Substitutions in an antibody Fv directed at a VOC family protein

The target was a VOC family protein from Alphaproteobacteria: MGEGTHVAFRVENRAMVHAFHAAGLRAGGKDNGAPGLRPRYGASYYAAFILDPDGINVEAVCYAMEEPSASVDGDAP

The starting Fv, with its heavy chain (HC) and light chain (LC) each numbered sequentially, was: VH: QVQLVQSGAEVKKPGASVKVSCKAFGYTFTDHYLHWVRQAPGQGLEWVGWIVPGSGYPKYAQKFQGRVTMTRDTSISTAYMELSRLRSDDTAVYYCAREDVDDYGLWLGVWGQGTMVTVSS VL: DIQMTQSPSSVSASVGDRVTIACRASQDIYKDLNWYQQRPGKAPQLLIYAASYLHSGVPSRFSGSGSGTDFTLTINSLQPEDFATYYCQQDLEEPKTFGGGTKLEIK

Folding the sequences together gives this model.
């Protein structure tokens, strides 16, 4: 997996987005976007981003009250 | 009971540094981000940054980048904020605050009592 | 940065009055808006989060409404202990920013 790669995981709720972010920082990653809404991707798109030590942009995302067409690439939880 | 207890008031001269402590009680210190917010006399509230206690990873508002350092000691459930190269306009009450979150929002739910830092010119 | 503008900067009212405080964001912040109460000499305390959710233990005379850029804090039947400064705060993005405050004084 090369640098510049983006990986996203769908999680169930906002607390899990926060837990992902805290865990990524504990594991040696860097903040690449604190937990929060990303309205450009959808009204309920709530995500956090960690840049892992290999340069991979890792994202956790959840939705609330968002239209179904806004699903992201990645595995279901 | 959940509370945050801060160190006492400080009087400093311009150019000095100050380090404020914030000790957590009644909850798992590493489960919540901790924010620092300041308030100059007669003024509103200004966000300084946060620290993730589990990793020690800090994030600072751009205005403070290069002058602020946030750290913690998990063995005593205590966070620290150090502000260097003090100026008279750094005179403020400095608060630590615990971040809480649910499915609807994120807020600062538990505040320390505040630490007055006075920078006399 | 997202600017938060509160109005009025101060208001005088009597016990029992209904008081309304406004907060405006410089861009759409959806419902990511918190309200804090600060009594003189004390730390702020959360009243309302996510624009309209009342924090545990806050009296029901407090309510919040709005979304997007325009938000309102309402105090129904003002009590003597409500004598404080009120701050809104956006939570959409960093840096987290606060309104300039509204000082509520009792006549």
């Amino acid at each position: 997996m090369g640098e510049g790669t983006h990986v996203a995981f769908r999680v169930e709720n906002r607390a899990m987005v926060h837990a992902f972010h805290a865990a990524g920082l504990r594991a040696g990653g860097k903040d690449n976007g604190a937990p929060g809404l990303r309205p450009r991707y959808g009204a309920s798109y709530y995500a956090a981003f960690i840049l892992d030590p290999d340069g991979i942009n890792v994202e956790a995302v959840c939705y609330a009250m968002e239209e179904p067409s806004a699903s992201v690439d990645g595995d279901a939880p | 009971q959940v509370q945050l207890v801060q160190s006492g008031a400080e009087v400093k001269k311009p150019g000095a540094s100050v380090k404020v402590s914030c000790k957590a009680f009644g909850y798992t210190f590493t489960d919540h981000y901790l924010h620092w917010v300041r308030q100059a006399p007669g003024q509103g509230l200004e966000w300084v940054g946060w620290i993730v206690p589990g990793s020690g990873y800090p994030k600072y508002a751009q205005k403070f980048q290069g002058r602020v350092t946030m750290t913690r000691d998990t063995s005593i459930s205590t966070a620290y904020m150090e502000l260097s190269r003090l100026r008279s306009d750094d005179t403020a009450v400095y608060y630590c605050a615990r971040e809480d979150v649910d499915d609807y929002g994120l807020w600062l739910g538990v505040w320390g009592q505040g630490t007055m830092v006075t920078v006399s010119s | 940065d997202i600017q938060m503008t509160q109005s009025p900067s101060s208001v005088s009212a009597s016990v029992g009055d209904r008081v309304t405080i406004a907060c405006r964001a410089s861009q759409d912040i959806y419902k990511d808006l918190n309200w804090y109460q600060q009594r003189p000499g004390k730390a702020p305390q959360l009243l309302i989060y996510a624009a309209s959710y009342l924090h545990s233990g806050v009296p029901s005379r407090f309510s919040g409404s709005g979304s997007g850029t325009d938000f309102t804090l309402t105090i129904n039947s003002l009590q003597p202990e409500d004598f404080a400064t009120y701050y809104c705060q956006q939570d959409l993005e960093e840096p987290k920013t606060f309104g300039g405050g509204t000082k509520l004084e009792i006549k």

All structures and binding effects described here were computed, and none should be taken as an experimental measurement.

The first mutant carried HC D103N in CDR-H3, where the backbone of Asp103 formed a hydrogen bond with target Arg14. Predicted binding was reduced, and the starting Fv remained the current lead. The mutant could not be placed reliably on the target. Asparagine retains the shape of aspartate but lacks its charge, so a lost attraction to the arginine was a possible cause.

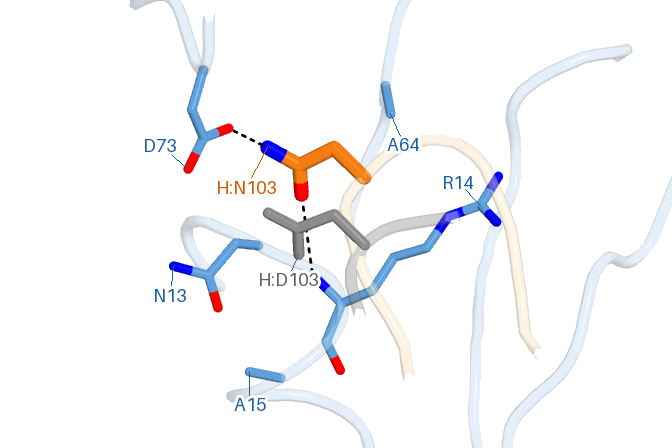
HC D103N is shown with the old side chain in gray, the new one in orange, and target residues, including Asn13, Arg14 and Ala15, in blue. The close-ups each come from a single predicted structure, whose polar contacts are dashed; a bond that most other predictions lack is treated as absent in the text.

HC G105I replaced a CDR-H3 glycine that only grazed target Arg14. Predicted binding was greatly reduced, and the substitution was dropped. No dependable model of the complex emerged. Glycine fits tight spaces and allows backbone angles that a β-branched residue disfavors, so isoleucine may have crowded or reshaped the loop.

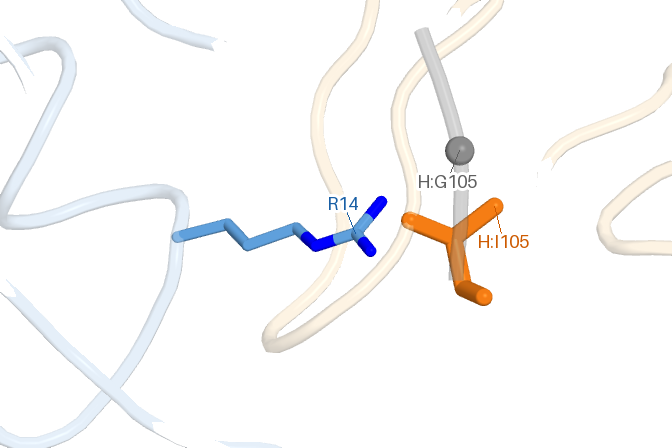
HC G105I is shown beside target Arg14.

In CDR-L1, LC D32E lengthened an aspartate that lay just within reach of target Arg14 and Leu37. This improved predicted binding, and the mutant became the current lead. LC Glu32 packed against target Leu37. With the charge conserved and no salt bridge evident, the gain probably came from the extra methylene, which could bring the side chain up against the leucine.

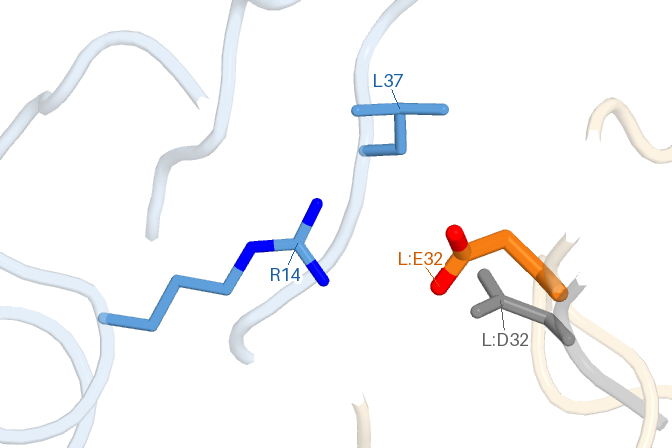
LC D32E is shown with target Arg14 and Leu37.

HC G54L added a side chain in CDR-H2, where Gly54 made only marginal contact with target Arg26. Predicted binding was essentially unchanged, and glycine was retained. HC Leu54 rested against target Ala22 and Arg26, but these added contacts brought no net benefit, perhaps because the site was too exposed to bury a leucine usefully.

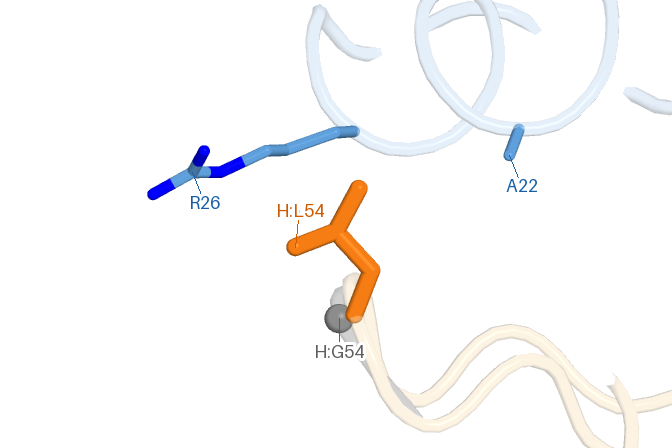
HC G54L is shown near target Ala22 and Arg26.

HC D103T returned to Asp103, which in the current lead hydrogen-bonded to target Arg14 through its own backbone and also bonded to the arginine's backbone. The mutant showed reduced predicted binding and was set aside. HC Thr103 scarcely reached the arginine. Elsewhere, HC Val101 gained contact with target Ala15, while HC Val52 lost contact with target Leu25. Together with the asparagine result, this suggested that a neutral polar group could not stand in for the carboxylate.

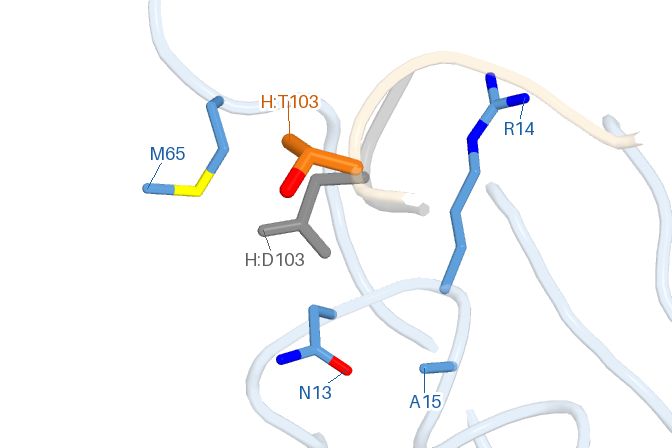
HC D103T is shown with target Asn13, Arg14, Ala15 and Met65.

HC W50K exchanged the CDR-H2 tryptophan that lay against target His21, Leu25 and Asp31 for lysine. A large reduction in predicted binding followed, so tryptophan stayed. HC Lys50 merely brushed target Ala34. HC Ser55 also lost contact with target Arg26, and HC Tyr57 lost both its packing against target Lys30 and its hydrogen bond to the Asp31 backbone. The broad, rigid indole probably supported the neighboring contacts in a way that a flexible, charged chain could not.

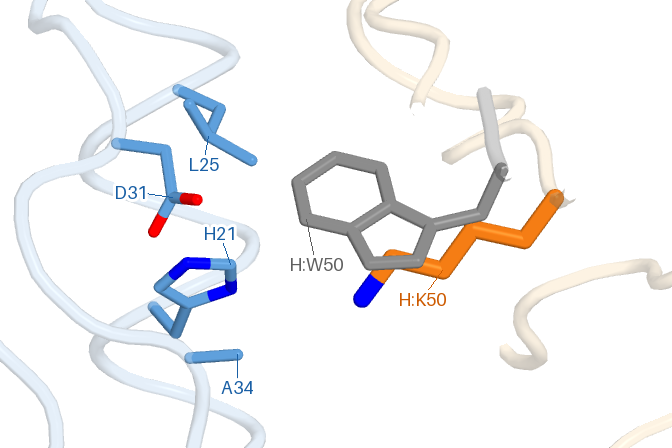
HC W50K is shown among target His21, Leu25, Asp31 and Ala34.

HC L106W enlarged a CDR-H3 leucine that packed against target His18. This left predicted binding about unchanged, and the current lead was kept. HC Trp106 touched the histidine only lightly. The position appeared to accommodate a larger hydrophobic group without making use of its additional surface.

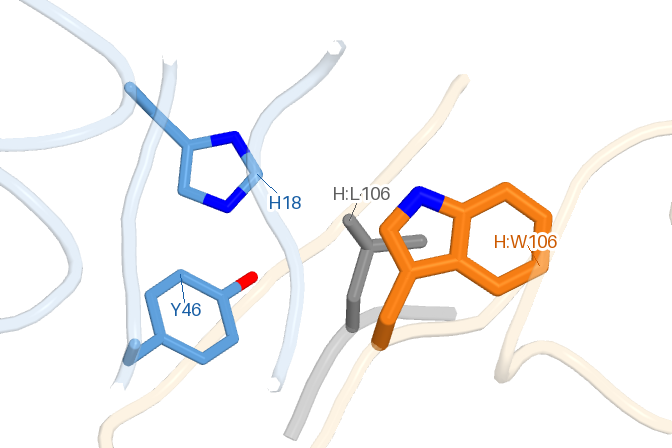
HC L106W is shown with target His18 and Tyr46.

In CDR-H2, HC Y57Q replaced a tyrosine that lay across target Leu25, Lys30 and Asp31 and hydrogen-bonded to the Asp31 backbone. Predicted binding was reduced, and the substitution was not carried forward. HC Gln57 formed hydrogen bonds to the backbone of target Gly29 and Asp31 but did not reproduce the packing. HC Trp50, Val52 and Ser55 also lost contact with target His21, Ala22 and Arg26, respectively. Hydrogen bonding alone seemed unable to make up for the aromatic ring.

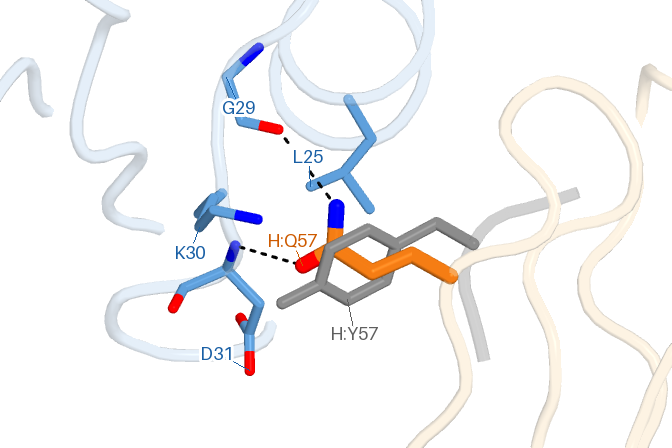
HC Y57Q is shown with target Leu25, Gly29, Lys30 and Asp31.

HC Y57V put a short aliphatic side chain in place of the same tyrosine and its contacts with target Leu25, Lys30 and Asp31. Here predicted binding was sharply reduced, and tyrosine was again retained. The bound orientation was too uncertain for contacts to be assigned. Valine has neither the ring nor the polar reach that glutamine preserved, which may explain the larger penalty.

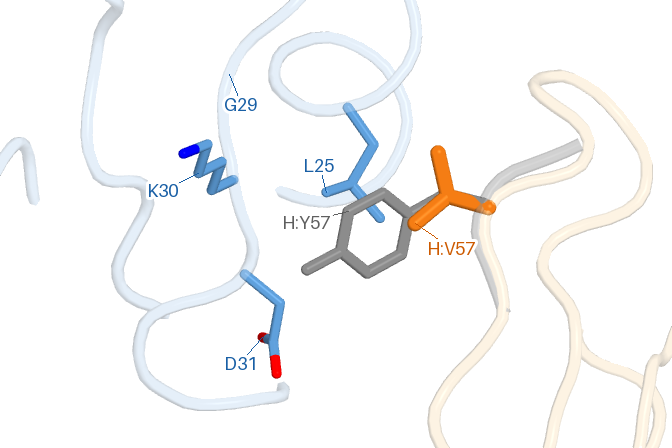
HC Y57V is shown alongside target Leu25, Gly29, Lys30 and Asp31.

HC S55A removed the hydroxyl from a CDR-H2 serine that sat against target Leu25 and Arg26. Predicted binding was improved, and this mutant, which also carried LC D32E, became the current lead. HC Ala55 kept both contacts, although HC Tyr33 no longer packed against target Ala22, nor LC Tyr30 against target Leu37. The contacts therefore did not explain the gain. A methyl group may simply have suited the leucine and the aliphatic stem of the arginine better than a hydroxyl, which is costly to remove from water.

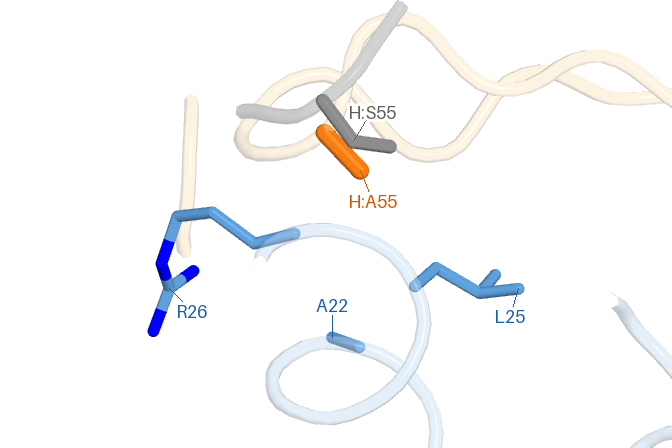
HC S55A is shown near target Ala22, Leu25 and Arg26.

At the adjacent position, HC G54A added a methyl group to the glycine that skimmed target Arg26. The substitution was not adopted, as predicted binding was effectively unchanged. HC Ala54 made the same faint contact. With glycine, alanine and leucine performing alike, this position seemed to contribute little to recognition.

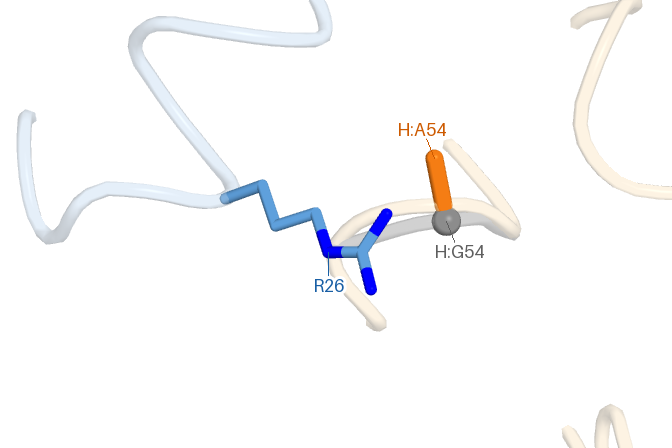
HC G54A is shown beside target Arg26.

HC V101F introduced an aromatic ring in CDR-H3, where Val101 packed against target His18. The result was improved predicted binding, and the mutant took over as the current lead. HC Phe101 spanned target Arg14, Ala15 and His18. HC Trp50 gained contact with target Ala34, and the HC Asp102 backbone formed a hydrogen bond to target Arg14. Meanwhile, HC Asp103 lost its bond to that arginine's backbone, and HC Leu106 no longer packed against target His18. Wider coverage of the target helix by the ring probably outweighed these losses.

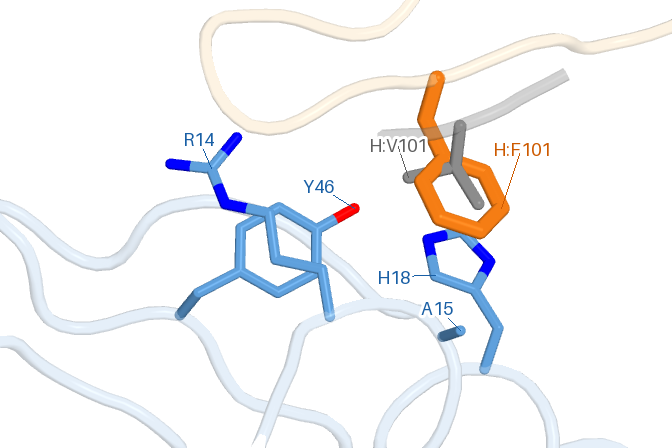
HC V101F is shown with target Arg14, Ala15, His18 and Tyr46.

LC Y30F took the hydroxyl off a CDR-L1 tyrosine that rested on target Pro39. Predicted binding was largely unchanged, and tyrosine was kept. LC Phe30 maintained the proline contact and also reached target Arg40. Aromatic rings commonly pack well against proline, and the ring shared by both residues likely mattered more than the hydroxyl.

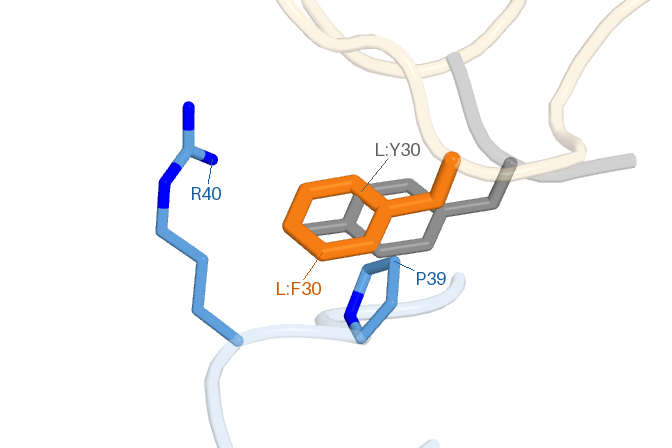
LC Y30F is shown next to target Pro39 and Arg40.

HC V52G removed a CDR-H2 side chain that fitted against target Ala22 and Leu25. Predicted binding was strongly reduced, and the mutant was discarded. HC Gly52 had no persistent contact with the target, and the Fv shifted position. HC Tyr33 left target His21 and Pro35 for Asp31 and Ala34, HC Trp50 lost target His21, and HC Asp31 formed a salt bridge with target Arg26. The valine probably served as a hydrophobic anchor that kept the surrounding residues in register, and the new contacts did not compensate for its removal.

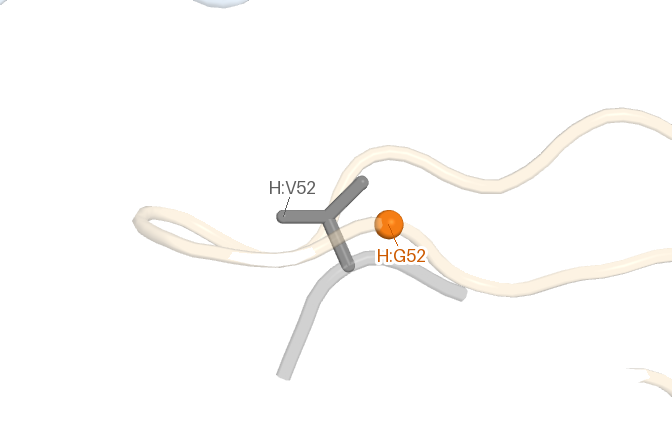
HC V52G is shown with the previous binder superimposed on the new pose, with no target residue near enough to draw.

HC L106T placed a smaller, polar residue at Leu106, which now made only glancing contact with target His18, Pro35 and Tyr46. The substitution reduced predicted binding and was rejected. HC Thr106 retained just a light contact with target Tyr46. Such weak contacts offered little explanation, but the earlier tolerance of tryptophan suggested that hydrophobic bulk here filled space or supported CDR-H3.

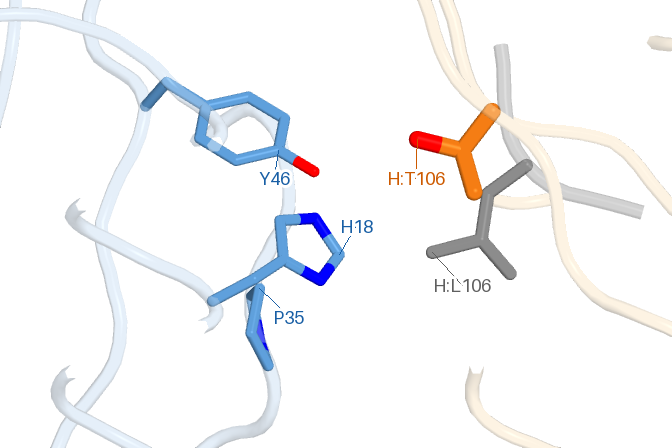
HC L106T is shown among target His18, Pro35 and Tyr46.

In CDR-L2, LC Y53H altered a tyrosine that had no sustained contact with the target. Predicted binding remained about unchanged, and the current lead stood. LC His53 did not engage the target either, consistent with a position outside the main interface.

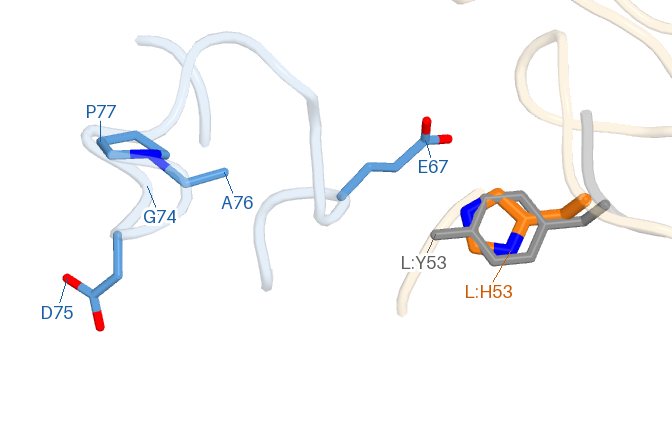
LC Y53H is shown with target Glu67 and the stretch from Gly74 to Pro77.

The best design overall combined LC D32E, HC S55A and HC V101F. Its predicted binding was greatly improved over that of the starting Fv, and its interface was modelled with confidence. Its sequence was: VH: QVQLVQSGAEVKKPGASVKVSCKAFGYTFTDHYLHWVRQAPGQGLEWVGWIVPGAGYPKYAQKFQGRVTMTRDTSISTAYMELSRLRSDDTAVYYCAREDFDDYGLWLGVWGQGTMVTVSS VL: DIQMTQSPSSVSASVGDRVTIACRASQDIYKELNWYQQRPGKAPQLLIYAASYLHSGVPSRFSGSGSGTDFTLTINSLQPEDFATYYCQQDLEEPKTFGGGTKLEIK

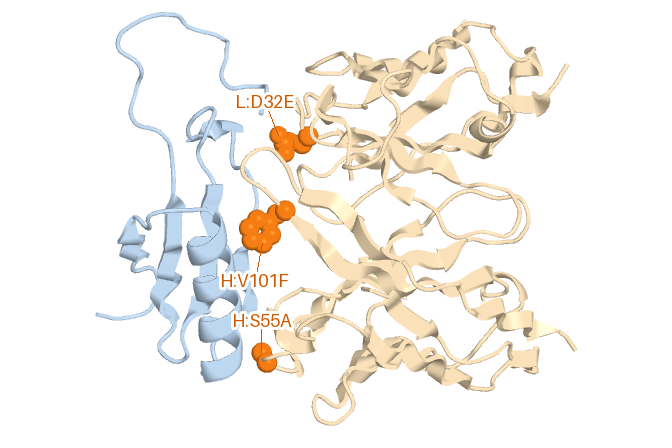
The final complex is shown with the target in pale blue, the binder in pale orange, and side chains that differ from the start as orange spheres.

Taken together, the predictions favored aromatic and compact nonpolar side chains against the target helix running from Arg14 to Arg26 and the neighboring strand. In CDR-H2, these were HC Trp50 on target His21, Asp31 and Ala34, HC Val52 on target Ala22 and Leu25, and HC Ala55 on target Leu25 and Arg26. HC Tyr57 supplied both a ring for packing and a hydrogen bond to the target Asp31 backbone. The hydrogen bond from HC Tyr33 to target His21 and the salt bridge from HC Lys59 to target Asp31 completed this patch, although neither position was varied.

In CDR-H3, the models preferred phenylalanine at HC 101, aspartate at HC 103 near target Arg14, glycine at HC 105 and a sizeable hydrophobic residue at HC 106. On the light chain, they favored glutamate at LC 32 to reach target Leu37 and accepted either tyrosine or phenylalanine at LC 30 against target Pro39. HC 54 and LC 53 tolerated the substitutions tried without benefit. The predictions argued against giving up the rings at HC 50 and 57, removing the side chain at HC 52, neutralizing HC 103, adding bulk at HC 105, or making HC 106 small and polar.